# Fitting a nanobody to a PqqD family chaperone

How can one binder satisfy a surface that mixes oily side chains, opposite charges and exposed backbone? That is the problem posed by this site on the HPr-rel-A system PqqD family peptide chaperone from Oceanospirillales.

Target sequence: MTQVASCRFDLDPRIQLCALGDQLLAFHQASGDTHLLEGVAAELVNRLAEAPLTREALEQLDSTDLQISLSRLMMELDHLGIVRARECE

Starting nanobody: QVQLQESGGGSVQAGGSLRLSCVASGSGIDVRLMDWYRQAPGKQRELVAGISLDGSTAYGDFVKGRFTISRDNAKNTVYLQMDSLKPEDTAVYYCAAFAITRSRTLGPYWGHGTQVTVSS

Predicted structure:
């Protein structure tokens, strides 16, 4: 089965964020799930709080950050209900 | 706290094989992604292979079918089988994981790296 490529990432609208020093608390209003985000995960979610991120934007950030693949991280944040990954087109 | 320990690095002749292992440890951890990166002297760190919890894989373009990633979820261990090794594969190989701890902390974690050296 061919996987569908994701082109845009949004913060899940039911996520509430609270900054806790260097960490970011993410609370899902519907499920009650709570995560304490650190490092690049916190940075990405903070960016999503301001605007959606495209795959192109993530690729540009990857080239400057030299860390774990940001697109792979976004897919896992989607699986956790923090991010919504959207298909191309 | 999550700790990653790589093993299996070493020196090999071109055309040879190596198998890298990485064990993630920590109380009550839920390991979502387990990836291998490499960094050669003077070059940027690059993705070699990654595997998600559901078994989905990704490979760097330079791999061209020579490497195979797999994981054992019961042991929180990822493996990288490297066949048909080339001198260009010489690098420090790093294990990276995206994991959730018992305290619900979520962040990427890195191992210390293992050297792979391929002689011509």
């Amino acid at each position: 089965m061919t996987q569908v490529a994701s082109c845009r990432f949004d913060l899940d609208p039911r996520i509430q964020l609270c900054a806790l020093g260097d960490q970011l608390l993410a609370f899902h209003q519907a499920s009650g799930d709570t995560h304490l985000l650190e490092g690049v995960a916190a940075e990405l979610v903070n960016r999503l709080a301001e605007a959606p991120l495209t795959r192109e934007a993530l690729e540009q950030l990857d080239s400057t950050d030299l860390q774990i693949s940001l697109s792979r991280l976004m897919m896992e944040l989607d699986h956790l209900g923090i991010v919504r990954a959207r298909e191309c087109e | 706290q999550v700790q990653l320990q790589e093993s299996g690095g070493g020196s090999v002749q071109a055309g040879g094989s190596l198998r890298l292992s990485c064990v993630a440890s920590g109380s009550g951890i839920d390991v979502r992604l387990m990836d291998w990166y490499r960094q050669a002297p003077g070059k940027q760190r690059e993705l070699v292979a990654g595997i998600s919890l559901d078994g989905s894989t990704a490979y760097g373009d330079f791999v061209k079918g020579r490497f195979t990633i797999s994981r054992d979820n019961a042991k929180n261990t990822v493996y990288l089988q490297m066949d048909s090794l080339k001198p260009e594969d010489t690098a420090v190989y790093y294990c990276a994981a995206f994991a959730i701890t018992r305290s619900r902390t979520l962040g990427p974690y890195w191992g210390h790296g293992t050297q792979v050296t391929v002689s011509s």

Every complex here is modelled, and every binding outcome is a prediction rather than a measurement. Numbering is sequential along each chain, not by an antibody scheme. All swaps are in the binder, and each variant is compared with the parent sequence, the best design so far, which stays unchanged unless outperformed.

## p.Pro108Asp

Q: Pro108, in binder loop CDR3, rests against target Val40 and Ile68. Should aspartate here keep, gain or lose binding?

A: A large gain is predicted, and the swap is carried forward. Asp108 still touches Val40 and now hydrogen-bonds to its backbone. The carboxylate probably satisfies an exposed amide at the start of a helix, which proline cannot do.

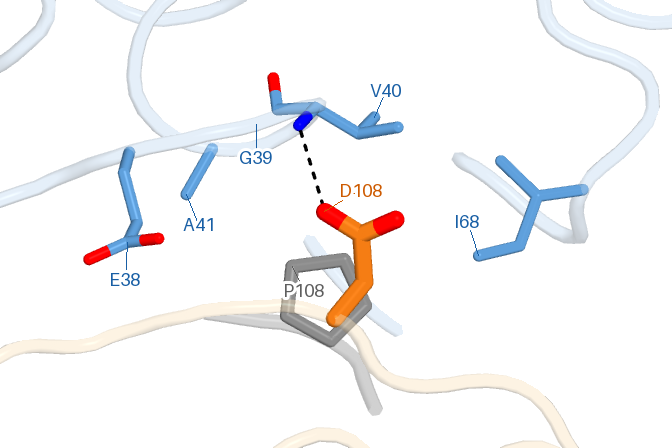
The p.Pro108Asp swap, with the old side chain gray, the new one orange, and target residues including Val40 and Ile68 blue. In every panel, a dashed line is a polar contact in that particular model; the description keeps to bonds found in a majority of the models.

## p.Arg32Tyr and p.Leu33Arg

Q: In CDR1, Arg32 forms a salt bridge with target Glu76, while Leu33 touches target Arg72 and Glu76. Would these swaps compromise the hold?

A: Yes, severely, by prediction. No reliable bound arrangement emerges. Removing a salt bridge and placing positive charge near Arg72 could each contribute.

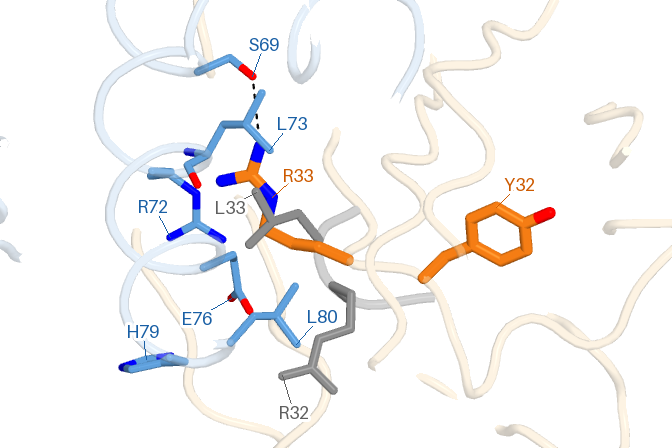
The p.Arg32Tyr and p.Leu33Arg swaps with target Arg72 and Glu76.

## p.Ser52Tyr and p.Leu106Phe

Q: Ser52 in CDR2 grazes target Arg72 and Glu76. Leu106 in CDR3 bonds backbone to backbone with target Leu36 and Glu38, and touches Leu37 and Leu80. Where should this variant rank?

A: Far below the parent sequence in predicted binding. Yet Tyr52 bonds to the Arg72 backbone, and Phe106 keeps its backbone bonds while reaching more helical surface. These contacts do not explain the loss, though crowding is possible.

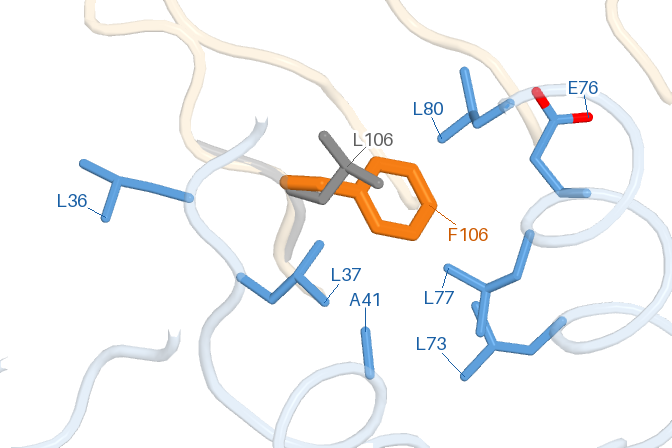
The p.Leu106Phe swap with target Leu37, Leu73, Leu77 and Leu80.

## p.Leu53Ser and p.Gly107Ser

Q: Binder Leu53 has no lasting contact, and Gly107 only brushes target Glu38. With two serines, is binding kept, gained or lost?

A: Likely gained, and both swaps join the parent sequence. Ser53 hydrogen-bonds to target Glu76 through backbone and side chain, while Ser107 merely skims Glu38 and Gly39. The new bonds are a plausible cause, but neither swap is tested alone.

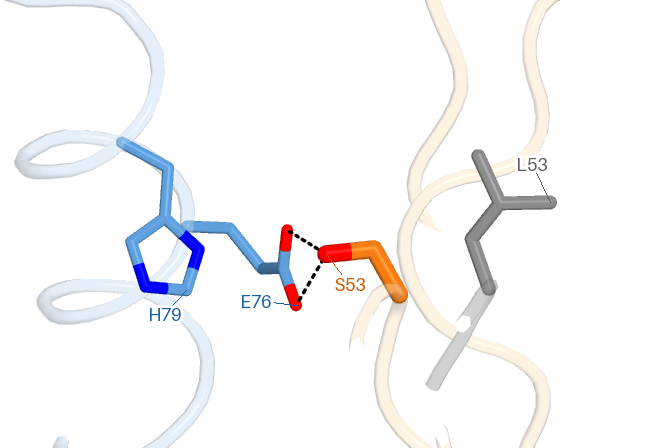
The p.Leu53Ser swap with target Glu76 and His79.

## p.Asp108Gly

Q: Binder Asp108 touches target Val40 and bonds to its backbone. Would glycine loosen the hold?

A: Yes, it probably would. Gly108 makes no stable contact, and binder Phe98 loses some packing. A new bond from binder Ser107 to target Glu38 apparently cannot compensate.

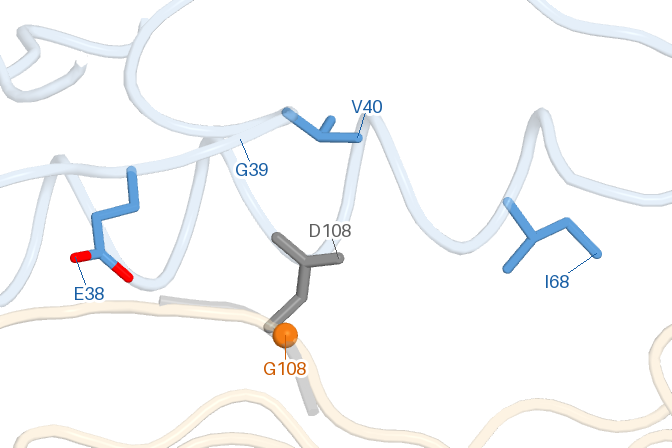
The p.Asp108Gly swap with target Glu38, Gly39 and Val40.

## p.Ser103Gly and p.Arg104Tyr

Q: In CDR3, Ser103 has no steady partner, while Arg104 bonds to target His35 and the backbones of Thr34 and Leu36. How should this variant rank?

A: About level in predicted binding, so the parent sequence stays. Tyr104 keeps the backbone pairing with Leu36 and leans on that residue, perhaps offsetting the lost arginine bonds.

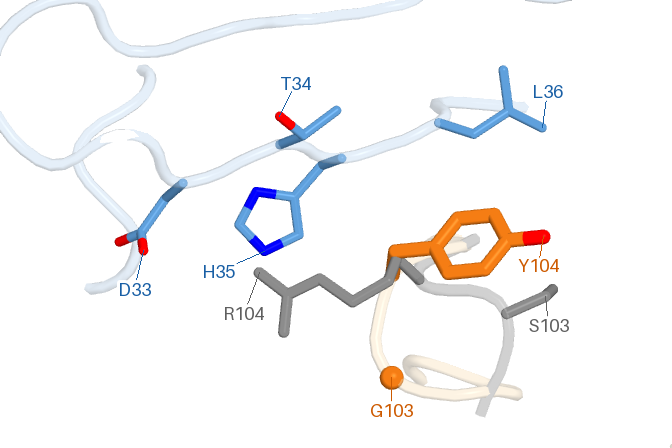
The p.Ser103Gly and p.Arg104Tyr swaps with target Thr34, His35 and Leu36.

## p.Arg104Gln and p.Ser107Asp

Q: Binder Arg104 bonds along the target strand from Thr34 to Leu36, and Ser107 skims target Glu38 and Gly39. Do we expect binding to hold, rise or fall?

A: It is expected to fall. Gln104 retains only the backbone pairing with Leu36. Asp107 bonds to the Gly39 backbone but brings negative charge beside Glu38, so repulsion may compound the lost bonds.

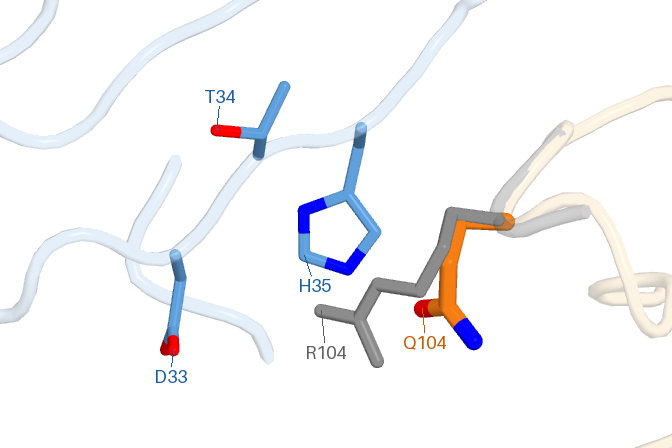
The p.Arg104Gln swap with target Asp33, Thr34 and His35.

## p.Ser53Asn and p.Thr105Val

Q: Binder Ser53 bonds to target Glu76, and Thr105 in CDR3 lies against target Glu38. Would these swaps weaken the grip?

A: Likely so. Val105 adds contact with target Leu36, but Asn53 disengages, and binder Ser52 loses a hydrogen bond it now makes to target Arg72 in the parent sequence. The polar losses seem to outweigh the added packing.

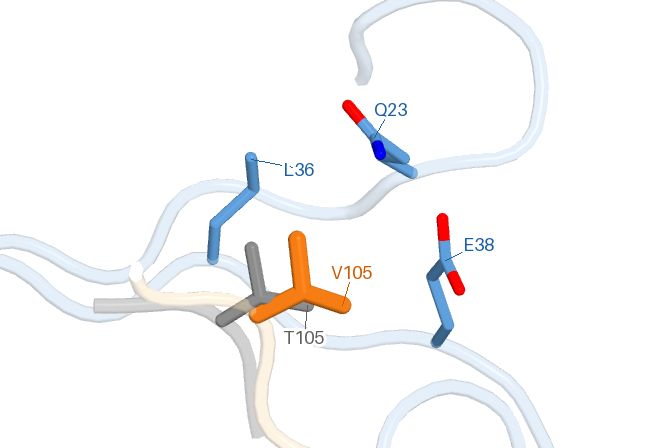
The p.Thr105Val swap with target Leu36 and Glu38.

## p.Ser52Asn and p.Ser107Pro

Q: Binder Ser52 bonds to target Arg72, while Ser107 grazes target Glu38 and Gly39. Where does this variant stand?

A: Far below the parent sequence in modelled binding, with no dependable complex to inspect. Proline might distort CDR3, or asparagine might fit poorly beside Arg72.

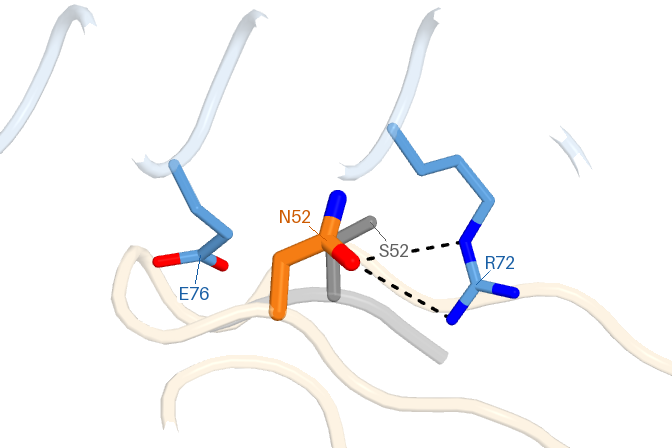
The p.Ser52Asn swap with target Arg72 and Glu76.

## p.Asp35Leu and p.Ile51Glu

Q: Asp35 in CDR1 forms a salt bridge with target Arg72, which Ile51 in CDR2 scarcely reaches. Should this variant keep, gain or lose binding?

A: It likely loses binding. The nanobody sits differently, with Leu35 brushing target Leu25 and Thr34, and Glu51 finding no steady partner. The new acid apparently cannot replace the old salt bridge.

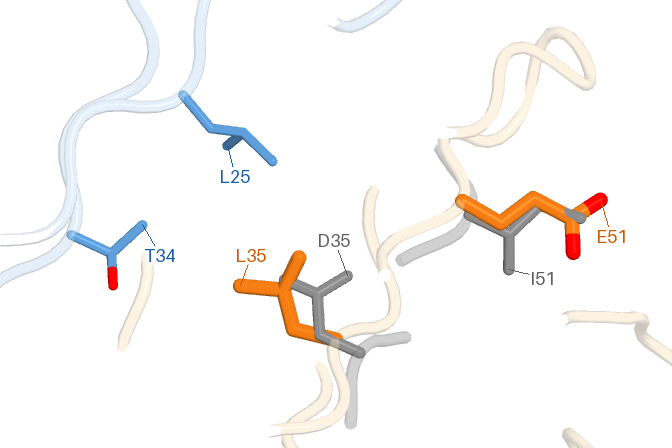
The p.Asp35Leu and p.Ile51Glu swaps with target Leu25 and Thr34, the old binder overlaid on the new pose.

## p.Ser52Asp and p.Ser107Tyr

Q: Binder Ser52 hydrogen-bonds to target Arg72, and Ser107 lightly meets target Glu38 and Gly39. Would aspartate and tyrosine compromise the hold?

A: Yes, a large loss is predicted. An acid near Arg72 sounds attractive, but target Glu76 is also close and might repel it. Without a trustworthy bound structure, neither swap can be singled out.

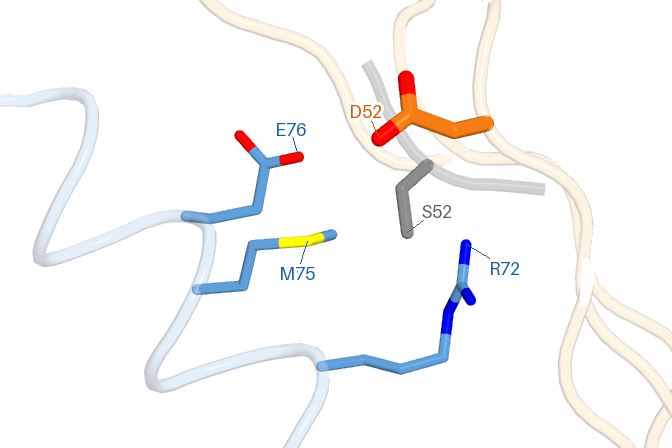
The p.Ser52Asp swap with target Arg72, Met75 and Glu76.

## p.Ser53Asn and p.Phe98Arg

Q: Binder Ser53 bonds to target Glu76, and Phe98 in CDR3 nestles among target Ala41, Leu73, Glu76 and Leu77. How should this variant rank?

A: Far below the parent sequence in computed binding. Asn53 disengages, Arg98 touches only Leu73, and binder Asp108 releases target Val40. A charge in this largely oily patch probably adds to the cost of the lost bonds.

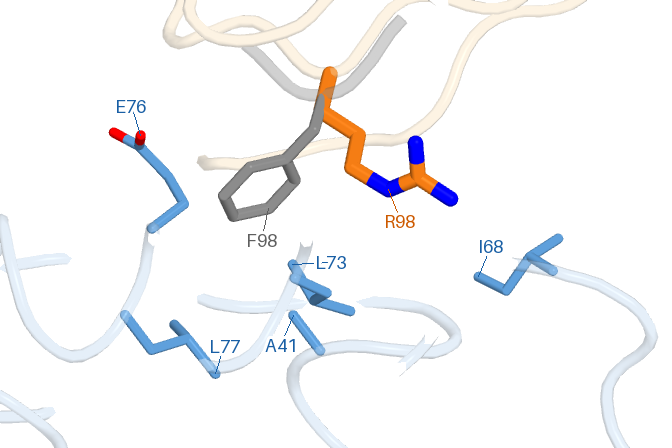
The p.Phe98Arg swap with target Ala41, Leu73 and Leu77.

## p.Thr101Ser and p.Leu106Ala

Q: In CDR3, Thr101 has no lasting contact. Leu106 touches target His35, Leu37 and Leu80 and pairs with the backbones of Leu36 and Glu38. Will smaller residues keep, gain or lose binding?

A: A gain is predicted, and both swaps are carried forward. Ser101 stays unengaged, while Ala106 keeps only the backbone bonds. No new contact explains the gain; perhaps less bulk lets the loop settle against the strand.

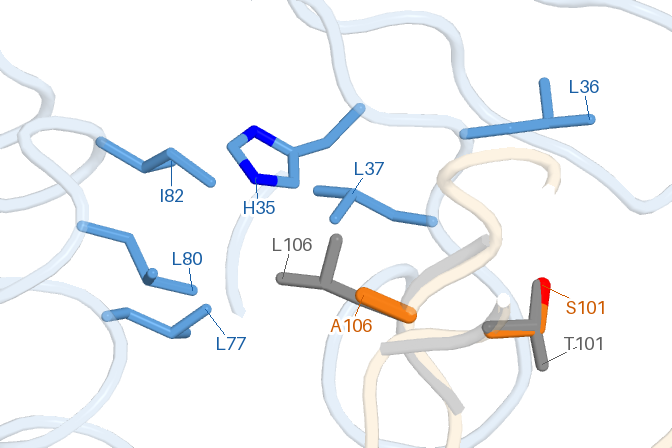
The p.Thr101Ser and p.Leu106Ala swaps with target Leu36, Leu37 and Leu80.

## p.Ser53Phe and p.Phe98Leu

Q: Binder Ser53 bonds to target Glu76, and Phe98 spans target Ala41, Leu73, Glu76 and Leu77. Would these swaps loosen the grip?

A: Yes, greatly, in the prediction. Phe53 finds no stable partner, and Leu98 reaches only Leu73 and Glu76. Lost hydrogen bonds and thinner packing may both matter.

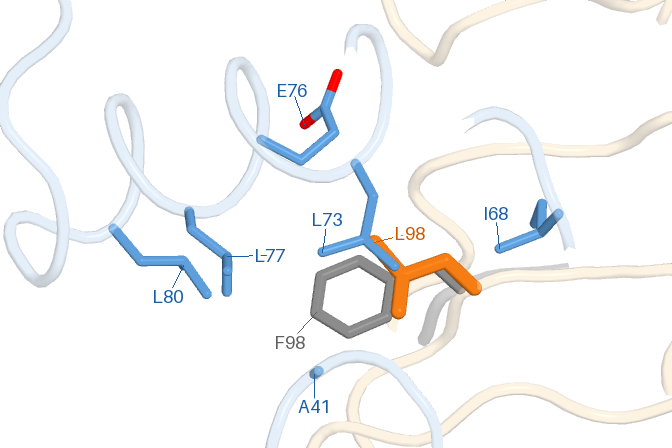
The p.Phe98Leu swap with target Ala41, Leu73, Glu76 and Leu77.

## p.Asp108Met

Q: Binder Asp108 touches target Val40 and bonds to its backbone. Where should methionine rank?

A: Below the parent sequence in predicted binding. Met108 touches target Val40 and Ile68, as proline does, but lacks the hydrogen bond. Oily contact seems a poor substitute here.

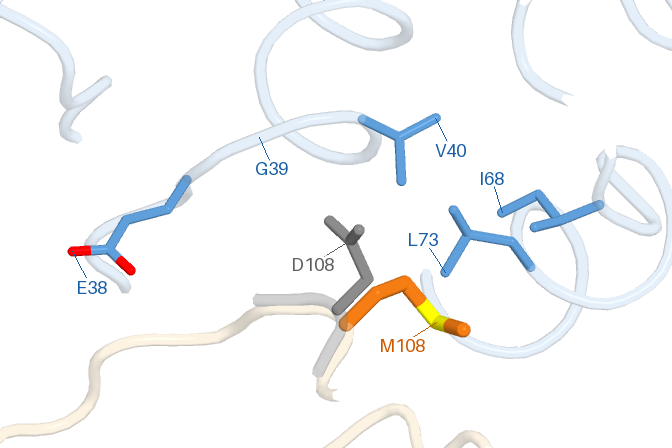
The p.Asp108Met swap with target Val40 and Ile68.

## p.Arg32His and p.Asp108Tyr

Q: Binder Arg32 pairs its charge with target Glu76, and Asp108 bonds to the target's Val40 backbone. Would these swaps compromise the hold?

A: Yes, probably. His32 trades the salt bridge for a hydrogen bond and touches target Leu80. Tyr108 lies against target Val40 and Ile68 without the backbone bond. Either trade could underlie the loss.

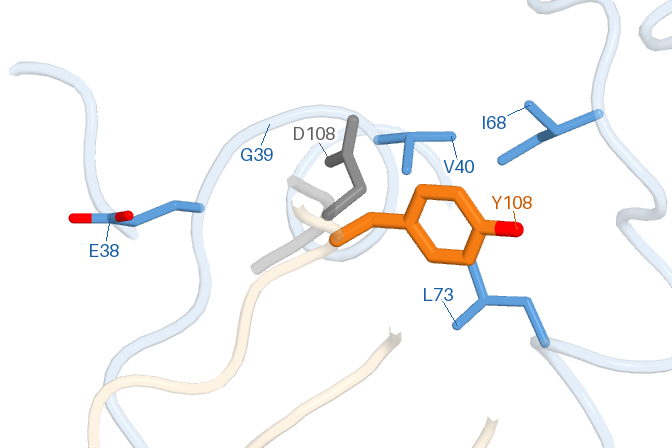
The p.Asp108Tyr swap with target Val40 and Ile68.

## What this target wants from a binder

The best design carries p.Leu53Ser, p.Thr101Ser, p.Leu106Ala, p.Gly107Ser and p.Pro108Asp, and is predicted to bind far better than the starting nanobody.

Final sequence: QVQLQESGGGSVQAGGSLRLSCVASGSGIDVRLMDWYRQAPGKQRELVAGISSDGSTAYGDFVKGRFTISRDNAKNTVYLQMDSLKPEDTAVYYCAAFAISRSRTASDYWGHGTQVTVSS

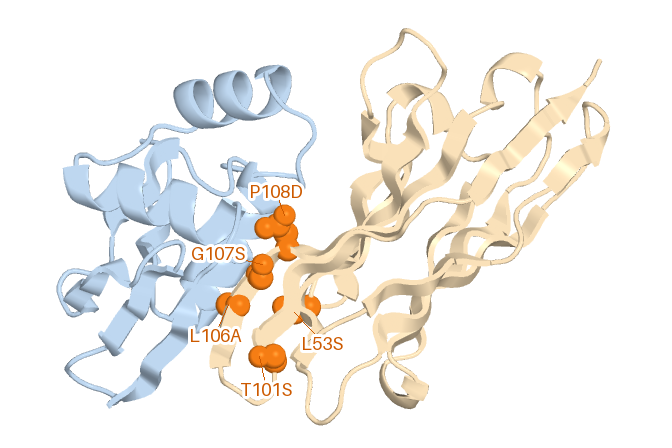
The final complex, with the target pale blue, the binder pale orange and the changed side chains as orange spheres.

The predictions most clearly favor aspartate at binder position 108, bonded to the target's Val40 backbone: in single swaps it beats proline, glycine and methionine.

Other preferences rest on paired swaps and are less certain. The models favor meeting target Glu76 with binder Arg32 and Ser53, target Arg72 with binder Asp35 and Ser52, and the oily helical patch with aromatic Phe98. Binder positions 104 and 106 hold the target strand through their backbones, with arginine or tyrosine tolerated at 104 and a small side chain sufficient at 106. Framework Tyr37 and Trp110, never varied, cover target Ile68.

The predictions discourage enlarging the binder's serines at 52 and 53, removing its salt bridges, putting charge at 98 or acid at 107, and adding bulk at 106. On this surface, more contact does not reliably mean better predicted binding.